What a nanobody needs to hold on to 4a-hydroxytetrahydrobiopterin dehydratase

The target is 4a-hydroxytetrahydrobiopterin dehydratase from Brevundimonas, in a sequence that may be just one domain of the protein: MVQPIPPSDIADAVAALEHWRYDPERRAIHRSLVFPGFVQALAAMVEIGFAAERANHHPEWFNVYDRLDIWLTTHDADGLSEKDLDLARSVDRLVAGRLATA

The binder is a nanobody, numbered sequentially along the chain shown, and it starts as: QVQLVESGGGLVQAGGSLRLSCAASGSISSFFLMGWYRQAPGKQRELVAVIYSDGATFYADSVEGRSTISSDNAKNTVYLQLSSLKPEDTAVYYCNARRNRTADGVGTESYWGQGTQVTVSS

A model of the two together, with the target as the first chain:
């Protein structure tokens, strides 16, 4: 059983993540990513998928063309756990330098 | 070297309002987050509210609906408006600013102000 982040700590844990925001309706952290095109989004999803499988922790996500929305949550914890934070950091490393420029 | 200076604290009656200000010595756009924490006597410091560089905000449950955080980049200042104050809001309020040293978030730099006392009388 994965240990949940205590409610008193959720605010500070999320605040430590530069690119992720808490979604209270999903009890999840969320990041929206925009890539140069579909191929780059798909490639990133494959790499994130391998990282998720190695961590035994998988995202909820939605892709349309060059956009990927990722939500991280832990169903066994009915909210956030350290696994969510760890995977968020892995996603950030994997996508660094690969997103569309504004 | 970043300096953060809080102001706006004081004594207020329950149900009242205060606006706290945090002036930074440099551009606040260099931080991904600025925010407010508070510490009551004998208790751990707790997050009150944060504002991210993209304008998103996050509030602790204890102040949800009773507080508003905002920033003025031209003045390098972050504000916390507190309303409907309760005696349990009595604490020293600290301004905090954070930035990452690396793209993956390792090595976070955190800066704190000296604090401003808020006292809410019943």
């Amino acid at each position: 059983m994965v240990q949940p982040i205590p409610p008193s700590d959720i605010a500070d844990a999320v605040a430590a993540l530069e690119h992720w925001r808490y979604d209270p309706e999903r009890r999840a952290i969320h990041r929206s990513l925009v890539f140069p095109g579909f191929v780059q989004a798909l490639a990133a999803m494959v790499e994130i998928g391998f990282a998720a499988e190695r961590a035994n922790h998988h995202p909820e996500w939605f892709n349309v063309y060059d956009r990927l929305d990722i939500w991280l949550t832990t169903h066994d914890a009915d909210g956030l756990s350290e696994k969510d934070l760890d995977l968020a950091r892995s996603v950030d490393r994997l996508v660094a330098g690969r997103l569309a420029t504004a | 070297q970043v300096q953060l200076v809080e102001s706006g604290g004081g004594l207020v009656q329950a149900g009242g309002s205060l606006r706290l200000s945090c002036a930074a010595s440099g551009s606040i756009s260099s931080f991904f987050l600025m925010g407010w924490y508070r510490q009551a006597p004998g208790k751990q410091r707790e997050l009150v509210a944060v504002i991210y560089s993209d304008g998103a905000t996050f509030y602790a449950d204890s102040v949800e609906g009773r507080s508003t955080i905002s920033s003025d980049n031209a003045k390098n200042t972050v504000y916390l408006q507190l309303s409907s104050l309760k005696p349990e809001d009595t604490a020293v309020y600290y301004c905090n600013a954070r930035r990452n040293r690396t793209a993956d978030g390792v090595g976070t730099e955190s800066y704190w102000g000296q604090g401003t006392q808020v006292t809410v009388s019943s």

Both the structures and the binding effects described here are inferred by computation; none of them has been observed in an experiment.

Trial 1 makes one replacement, Y52→P, in CDR2, the second of the nanobody's three recognition loops. With Y52→P, binding is predicted to weaken. In the starting design, which serves as the first baseline, binder Y52 lies against A15 and R21 of the target. The model finds no reliable placement for the proline variant, so there are no new contacts to compare. A likely reason is that proline is smaller and has no aromatic ring, leaving less surface to cover those two target residues. The baseline remains the starting design.

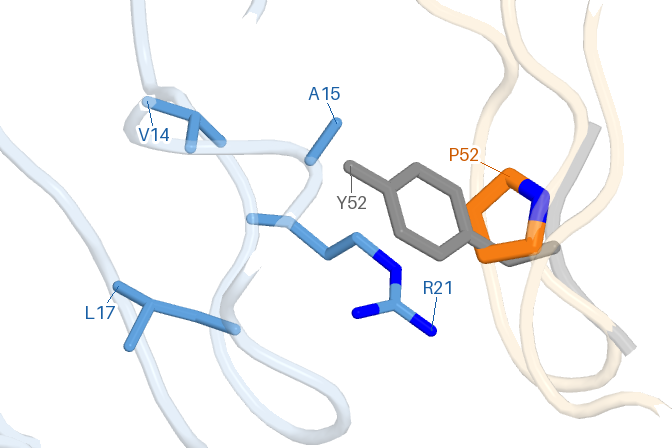
Close-up of Y52→P, with the variant laid onto the earlier design's pose: the old side chain is gray, the new one orange, and target residues V14, A15, L17 and R21 are blue. These views use one predicted model apiece and draw its polar contacts as dashes; the description keeps to bonds found in a majority of the models.

Trial 2 combines two replacements, Y52→W + V106→R, the first in CDR2 and the second in CDR3, the third recognition loop. Bearing both substitutions, the binder is predicted to bind the target more strongly. W52 keeps the contacts with target A15 and R21, adds V14 and E18, and hydrogen-bonds to the backbone of L17. R106, like V106 before it, has no steady contact with the target. Elsewhere, binder D104 gains a salt bridge with target R93, while binder R98 loses its salt bridge with target D12. The broad aromatic surface of tryptophan probably helps, but the two replacements came together, so the gain can't be assigned to either one. Both are carried forward in the new baseline.

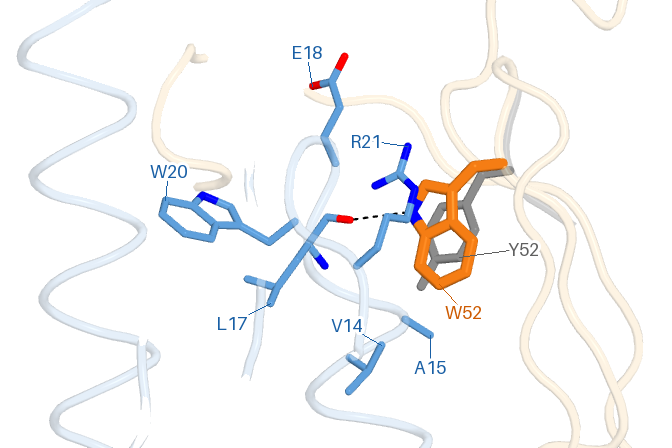
Close-up of Y52→W, with target residues V14, A15, L17, E18, W20 and R21.

Trial 3 tests N100→K in CDR3. Note: N100→K is expected to weaken the complex with the target, and by a large margin. In the baseline, N100 hydrogen-bonds to target E18. Lysine is positively charged and E18 negatively charged, so the exchange might look attractive on paper, yet the model can't settle on a dependable pose. One possibility is that the longer side chain doesn't fit where the compact asparagine did, though no contacts are available to confirm it. The baseline is unchanged.

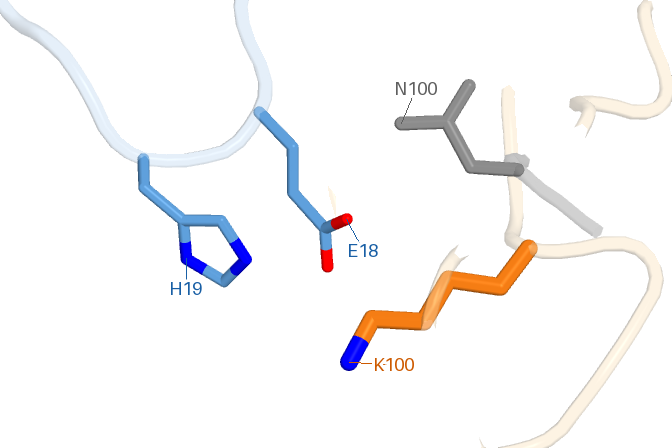
Close-up of N100→K, with target residues E18 and H19.

Trial 4 pairs F32→Q, in CDR1, the first recognition loop, with D54→N in CDR2. The F32→Q + D54→N variant's predicted grip on the target is much looser than before. In the baseline, F32 rests on target A16 and E18, and D54 forms a salt bridge with target R21. The variant yields no trustworthy pose. Asparagine has no charge to offer R21, which may contribute, but the trial can't separate that loss from the loss of the aromatic ring at position 32. Neither replacement is kept.

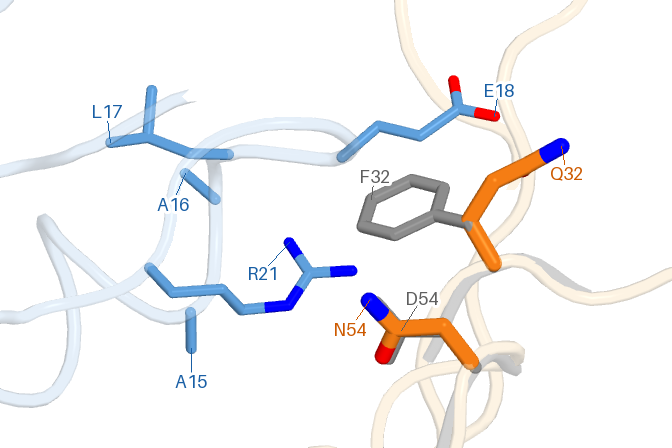
Close-up of F32→Q + D54→N, with the variant laid onto the earlier design's pose and target residues A15, A16, L17, E18 and R21.

Trial 5 brings in D54→L + A103→L, one replacement in CDR2 and one in CDR3. In the presence of this pair, binding to the target appears greatly diminished in the prediction. D54 again starts out in its salt bridge with target R21, while the small A103 makes only slight contact with target D92 and A96. Once more the model gives no firm placement for the variant. Leucine can't form a salt bridge, so losing the charge opposite R21 is a plausible cause, but the change at position 103 may share the blame. The baseline stands.

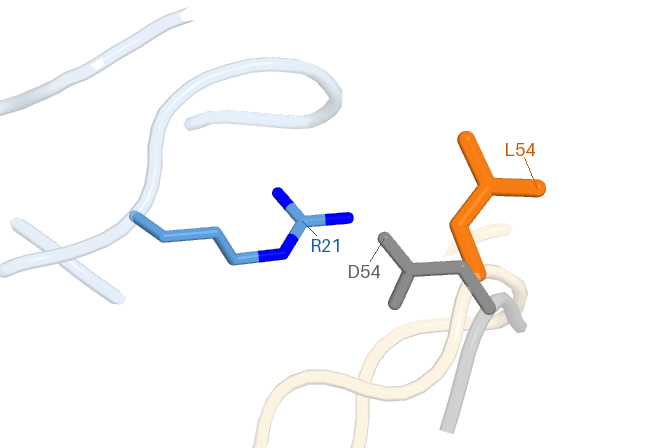
Close-up of D54→L, with the variant laid onto the earlier design's pose and target residue R21.

Trial 6 joins L33→F in CDR1 with D54→N in CDR2. With L33→F + D54→N, binding is predicted to weaken severely. In the baseline, L33 sits against target A15, and D54 holds its salt bridge with target R21. No confident arrangement emerges for the variant. Phenylalanine is bulkier than leucine and may crowd the space beside A15, but D54→N is present too, so the effect of L33→F alone remains unknown. The baseline does not move.

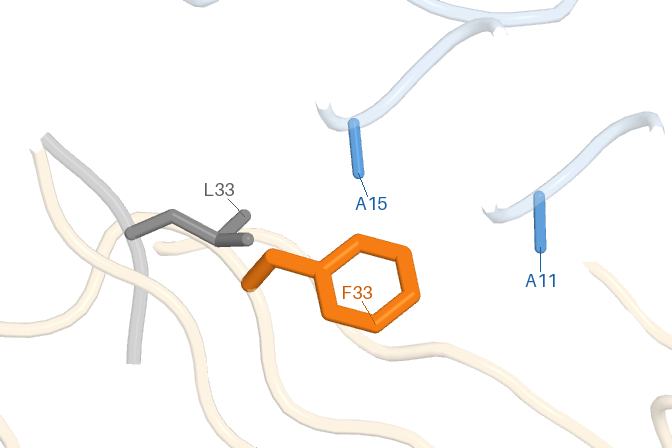
Close-up of L33→F, with target residues A11 and A15.

Trial 7 replaces F58 with leucine, near the end of CDR2. Bearing the F58→L substitution, the binder is predicted to bind the target more strongly. F58 touches target A11 and Y22; L58 keeps A11 and exchanges Y22 for V14. Binder R98 also regains its salt bridge with target D12. A compact, greasy leucine seems well matched to the small, nonpolar A11 and V14, though the recovered salt bridge may matter as well. F58→L joins the baseline.

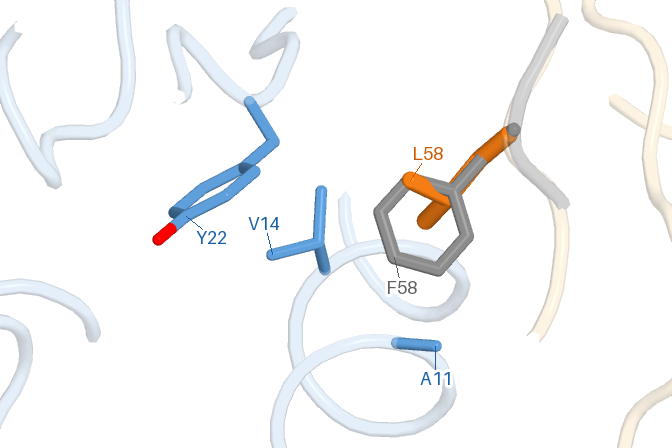
Close-up of F58→L, with target residues A11, V14 and Y22.

Trial 8 returns to CDR1 with F32→L alone. Note: F32→L is expected to weaken the complex with the target, again by a large margin. In the baseline, F32 lies against target E18. Leucine is also nonpolar, but the model finds no convincing pose for it. Since greasiness is retained and the ring is not, the aromatic character of position 32 may be what matters. The baseline keeps F32.

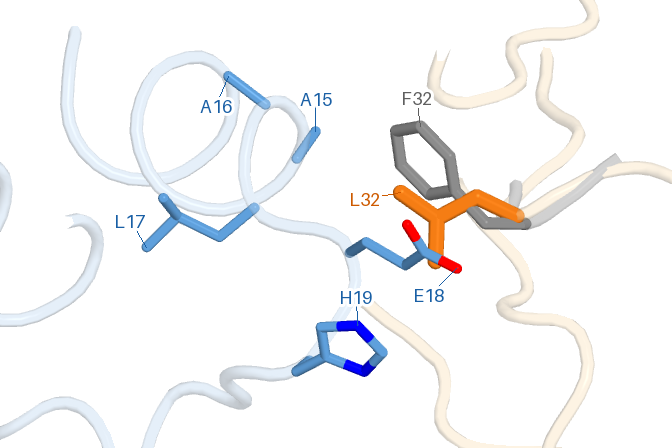
Close-up of F32→L, with the variant laid onto the earlier design's pose and target residues A15, A16, L17, E18 and H19.

Trial 9 tests L58→D, at the CDR2 position that now carries leucine. The L58→D variant's predicted grip on the target is far looser than before. L58 had been resting on target A11 and V14. With aspartate, the binder adopts a different pose, in which D58 lies against target P7. A negative charge is a poor substitute for a nonpolar side chain beside A11 and V14, which may be why the original arrangement isn't retained. L58 stays in the baseline.

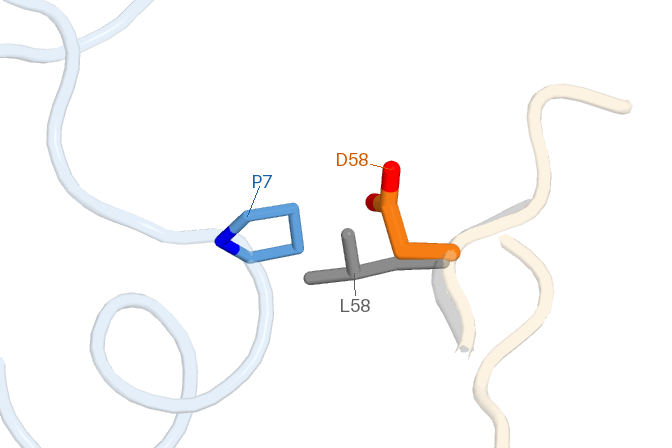
Close-up of L58→D, with the old binder laid onto the new pose and target residue P7.

Trial 10 tries F32→Y, which adds a hydroxyl group to the ring in CDR1. In the presence of F32→Y, binding to the target appears enhanced in the prediction. Y32 keeps the contact with target E18, and its side chain now also hydrogen-bonds to the backbone of target A15 and A16. Two CDR3 residues gain contacts as well: binder R98 with target A15, and binder D104 with target R89. Tyrosine keeps the aromatic ring and adds a polar group, which would account for the new hydrogen bonds. F32→Y enters the baseline.

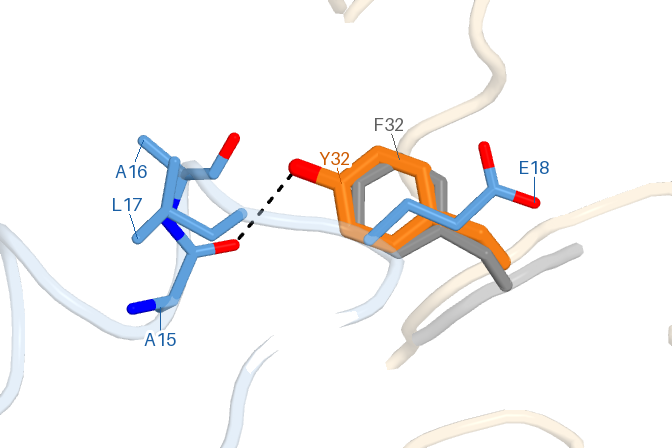
Close-up of F32→Y, with target residues A15, A16, L17 and E18.

Trial 11 replaces R101 with valine in CDR3. With R101→V, binding is predicted to hold steady. Neither side chain has a steady contact with the target, so the replacement itself has little to gain or lose. The surroundings do shift: the backbone of binder G105 hydrogen-bonds to target R89, and binder R106 forms a salt bridge with target D86. R106 also moves away from the like charge of target R93, only to come close to that of R89. These changes bring no predicted net benefit, and the baseline is kept.

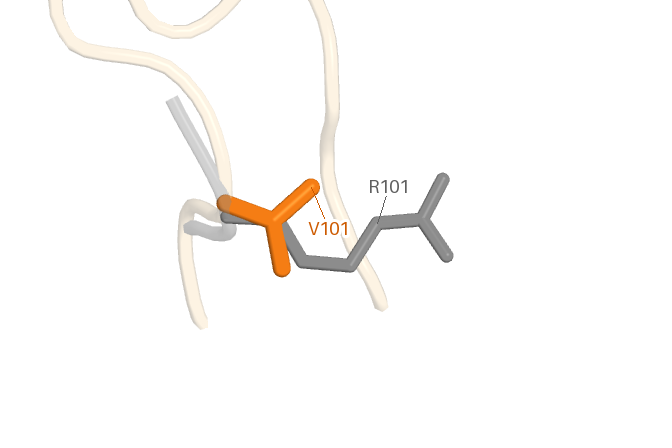
Close-up of R101→V, with no target residue close enough to be drawn.

Trial 12 goes back to CDR3 position 100 with N100→R. Bearing the N100→R substitution, the binder is predicted to bind the target far less strongly. The hydrogen bond from N100 to target E18 is again at stake, and again the model offers no reliable pose. Arginine, like lysine, is positively charged and much longer than asparagine. Opposite charge alone evidently doesn't secure a good prediction here, and excess length is a reasonable suspect in both cases. N100 remains.

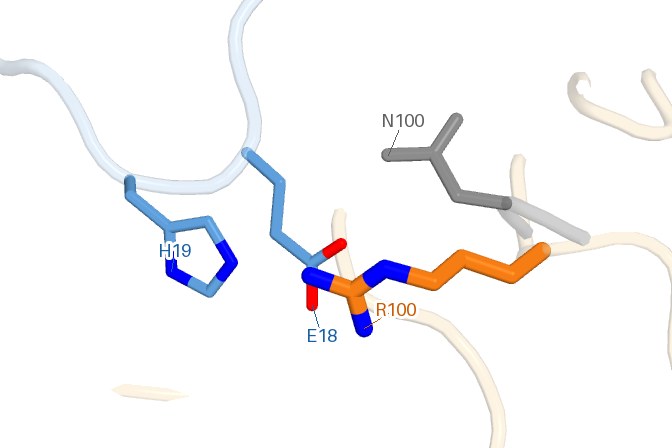
Close-up of N100→R, with the variant laid onto the earlier design's pose and target residues E18 and H19.

Trial 13 tests W52→Q in CDR2. Note: W52→Q is expected to weaken the complex with the target very substantially. In the baseline, W52 covers target V14, A15, E18 and R21 and hydrogen-bonds to the backbone of L17. The glutamine variant has no dependable pose. Glutamine can still form hydrogen bonds, but it lacks the large aromatic surface, and that is the probable cost. W52 is retained.

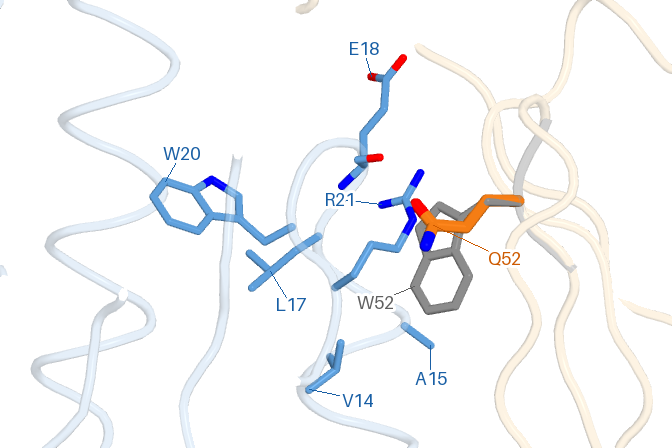
Close-up of W52→Q, with the variant laid onto the earlier design's pose and target residues V14, A15, L17, E18, W20 and R21.

Trial 14 introduces S110→N, toward the end of CDR3. The S110→N variant's predicted grip on the target is no tighter or looser than before. Neither serine nor asparagine makes steady contact with the target, and no other contact changes. Exchanging one small polar side chain for another away from the interface would be expected to do little. The baseline stays as it is.

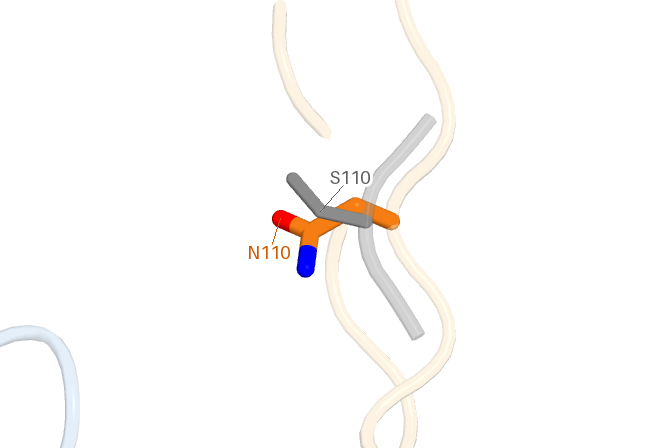
Close-up of S110→N, with no target residue close enough to be drawn.

Trial 15 tests A103→V in CDR3. In the presence of A103→V, binding to the target appears unaffected in the prediction. V103 makes fuller contact than alanine did, resting on target R93 and A96. The backbone of binder G105 also gains a hydrogen bond to target R89, while binder R106 lies against R89 despite their like charges. That unfavorable pairing may offset the gains, though the contacts alone can't settle it. The baseline keeps A103.

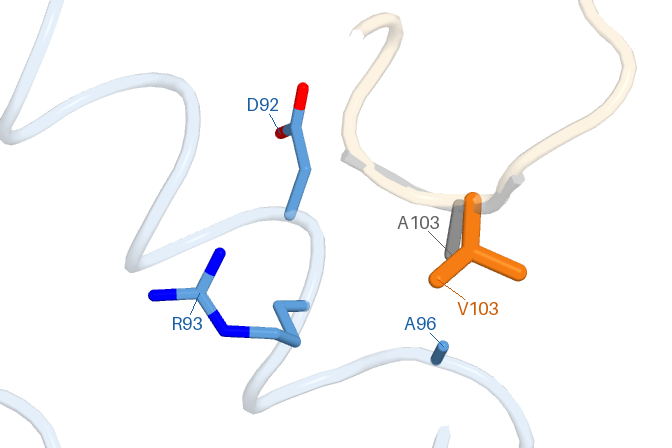
Close-up of A103→V, with target residues D92, R93 and A96.

Trial 16 replaces D104 with serine in CDR3. With D104→S, binding is predicted to weaken. In the baseline, D104 forms a salt bridge with target R93 and lies against target R89. S104 has no steady contact with the target. Serine is smaller and uncharged, so it can't replace the salt bridge, which fits the predicted loss. D104 stays.

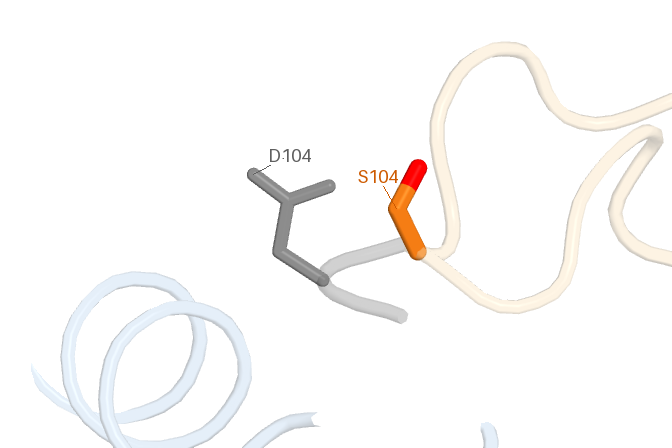
Close-up of D104→S, with the old binder laid onto the new pose and no target residue close enough to be drawn.

The best design overall is therefore the baseline set by F32→Y, which also carries Y52→W, V106→R and F58→L. It is predicted to bind far more strongly than the starting design, with a confidently modelled interface: QVQLVESGGGLVQAGGSLRLSCAASGSISSFYLMGWYRQAPGKQRELVAVIWSDGATLYADSVEGRSTISSDNAKNTVYLQLSSLKPEDTAVYYCNARRNRTADGRGTESYWGQGTQVTVSS

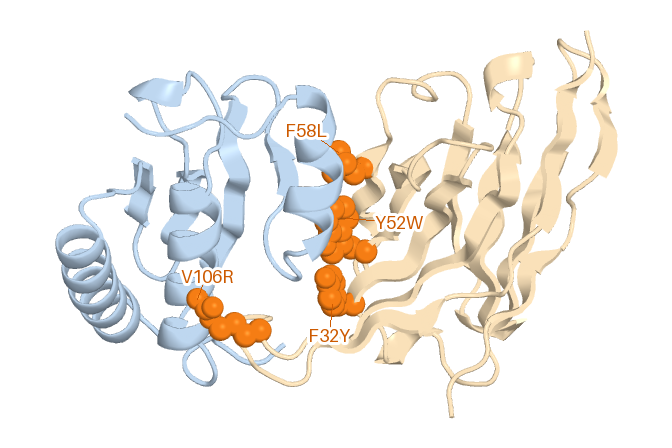
The whole final complex, with the target in pale blue, the binder in pale orange, and the side chains that differ from the start shown as orange spheres.

Taken together, the predictions favor a binder that matches a small, nonpolar patch on the target, formed by A11, V14 and A15, and also answers the charged residues around it. Position 52 favors a large aromatic side chain: tryptophan is in the best design, while proline and glutamine both fare worse. Position 32 favors an aromatic ring, best of all tyrosine, which can also hydrogen-bond to the target's backbone; leucine there is strongly disfavored. Position 58 calls for a nonpolar side chain, with leucine preferred to phenylalanine and aspartate to be avoided.

Among the polar positions, N100 is best left alone, since both long, positively charged replacements are predicted to be very damaging even though they face the negative E18. D104 should keep its negative charge near R89 and R93. D54, paired with R21, also looks worth keeping, but it was only ever changed alongside another residue, so that advice is tentative. The same caution applies to L33 beside A15. R98, with its salt bridge to D12, was never replaced, so its importance is untested.

Positions 101 and 110 make no steady contact and tolerate the replacements tried, and position 103 accepts valine without a predicted gain. The value of V106→R is unresolved: it arrived together with Y52→W, and in the best design R106 sits close to the like charge of R93. For a new binder to this site, the predictions favor securing the aromatic and nonpolar contacts first, then placing negative charges opposite the target's arginines, and avoiding long side chains near E18 at position 100.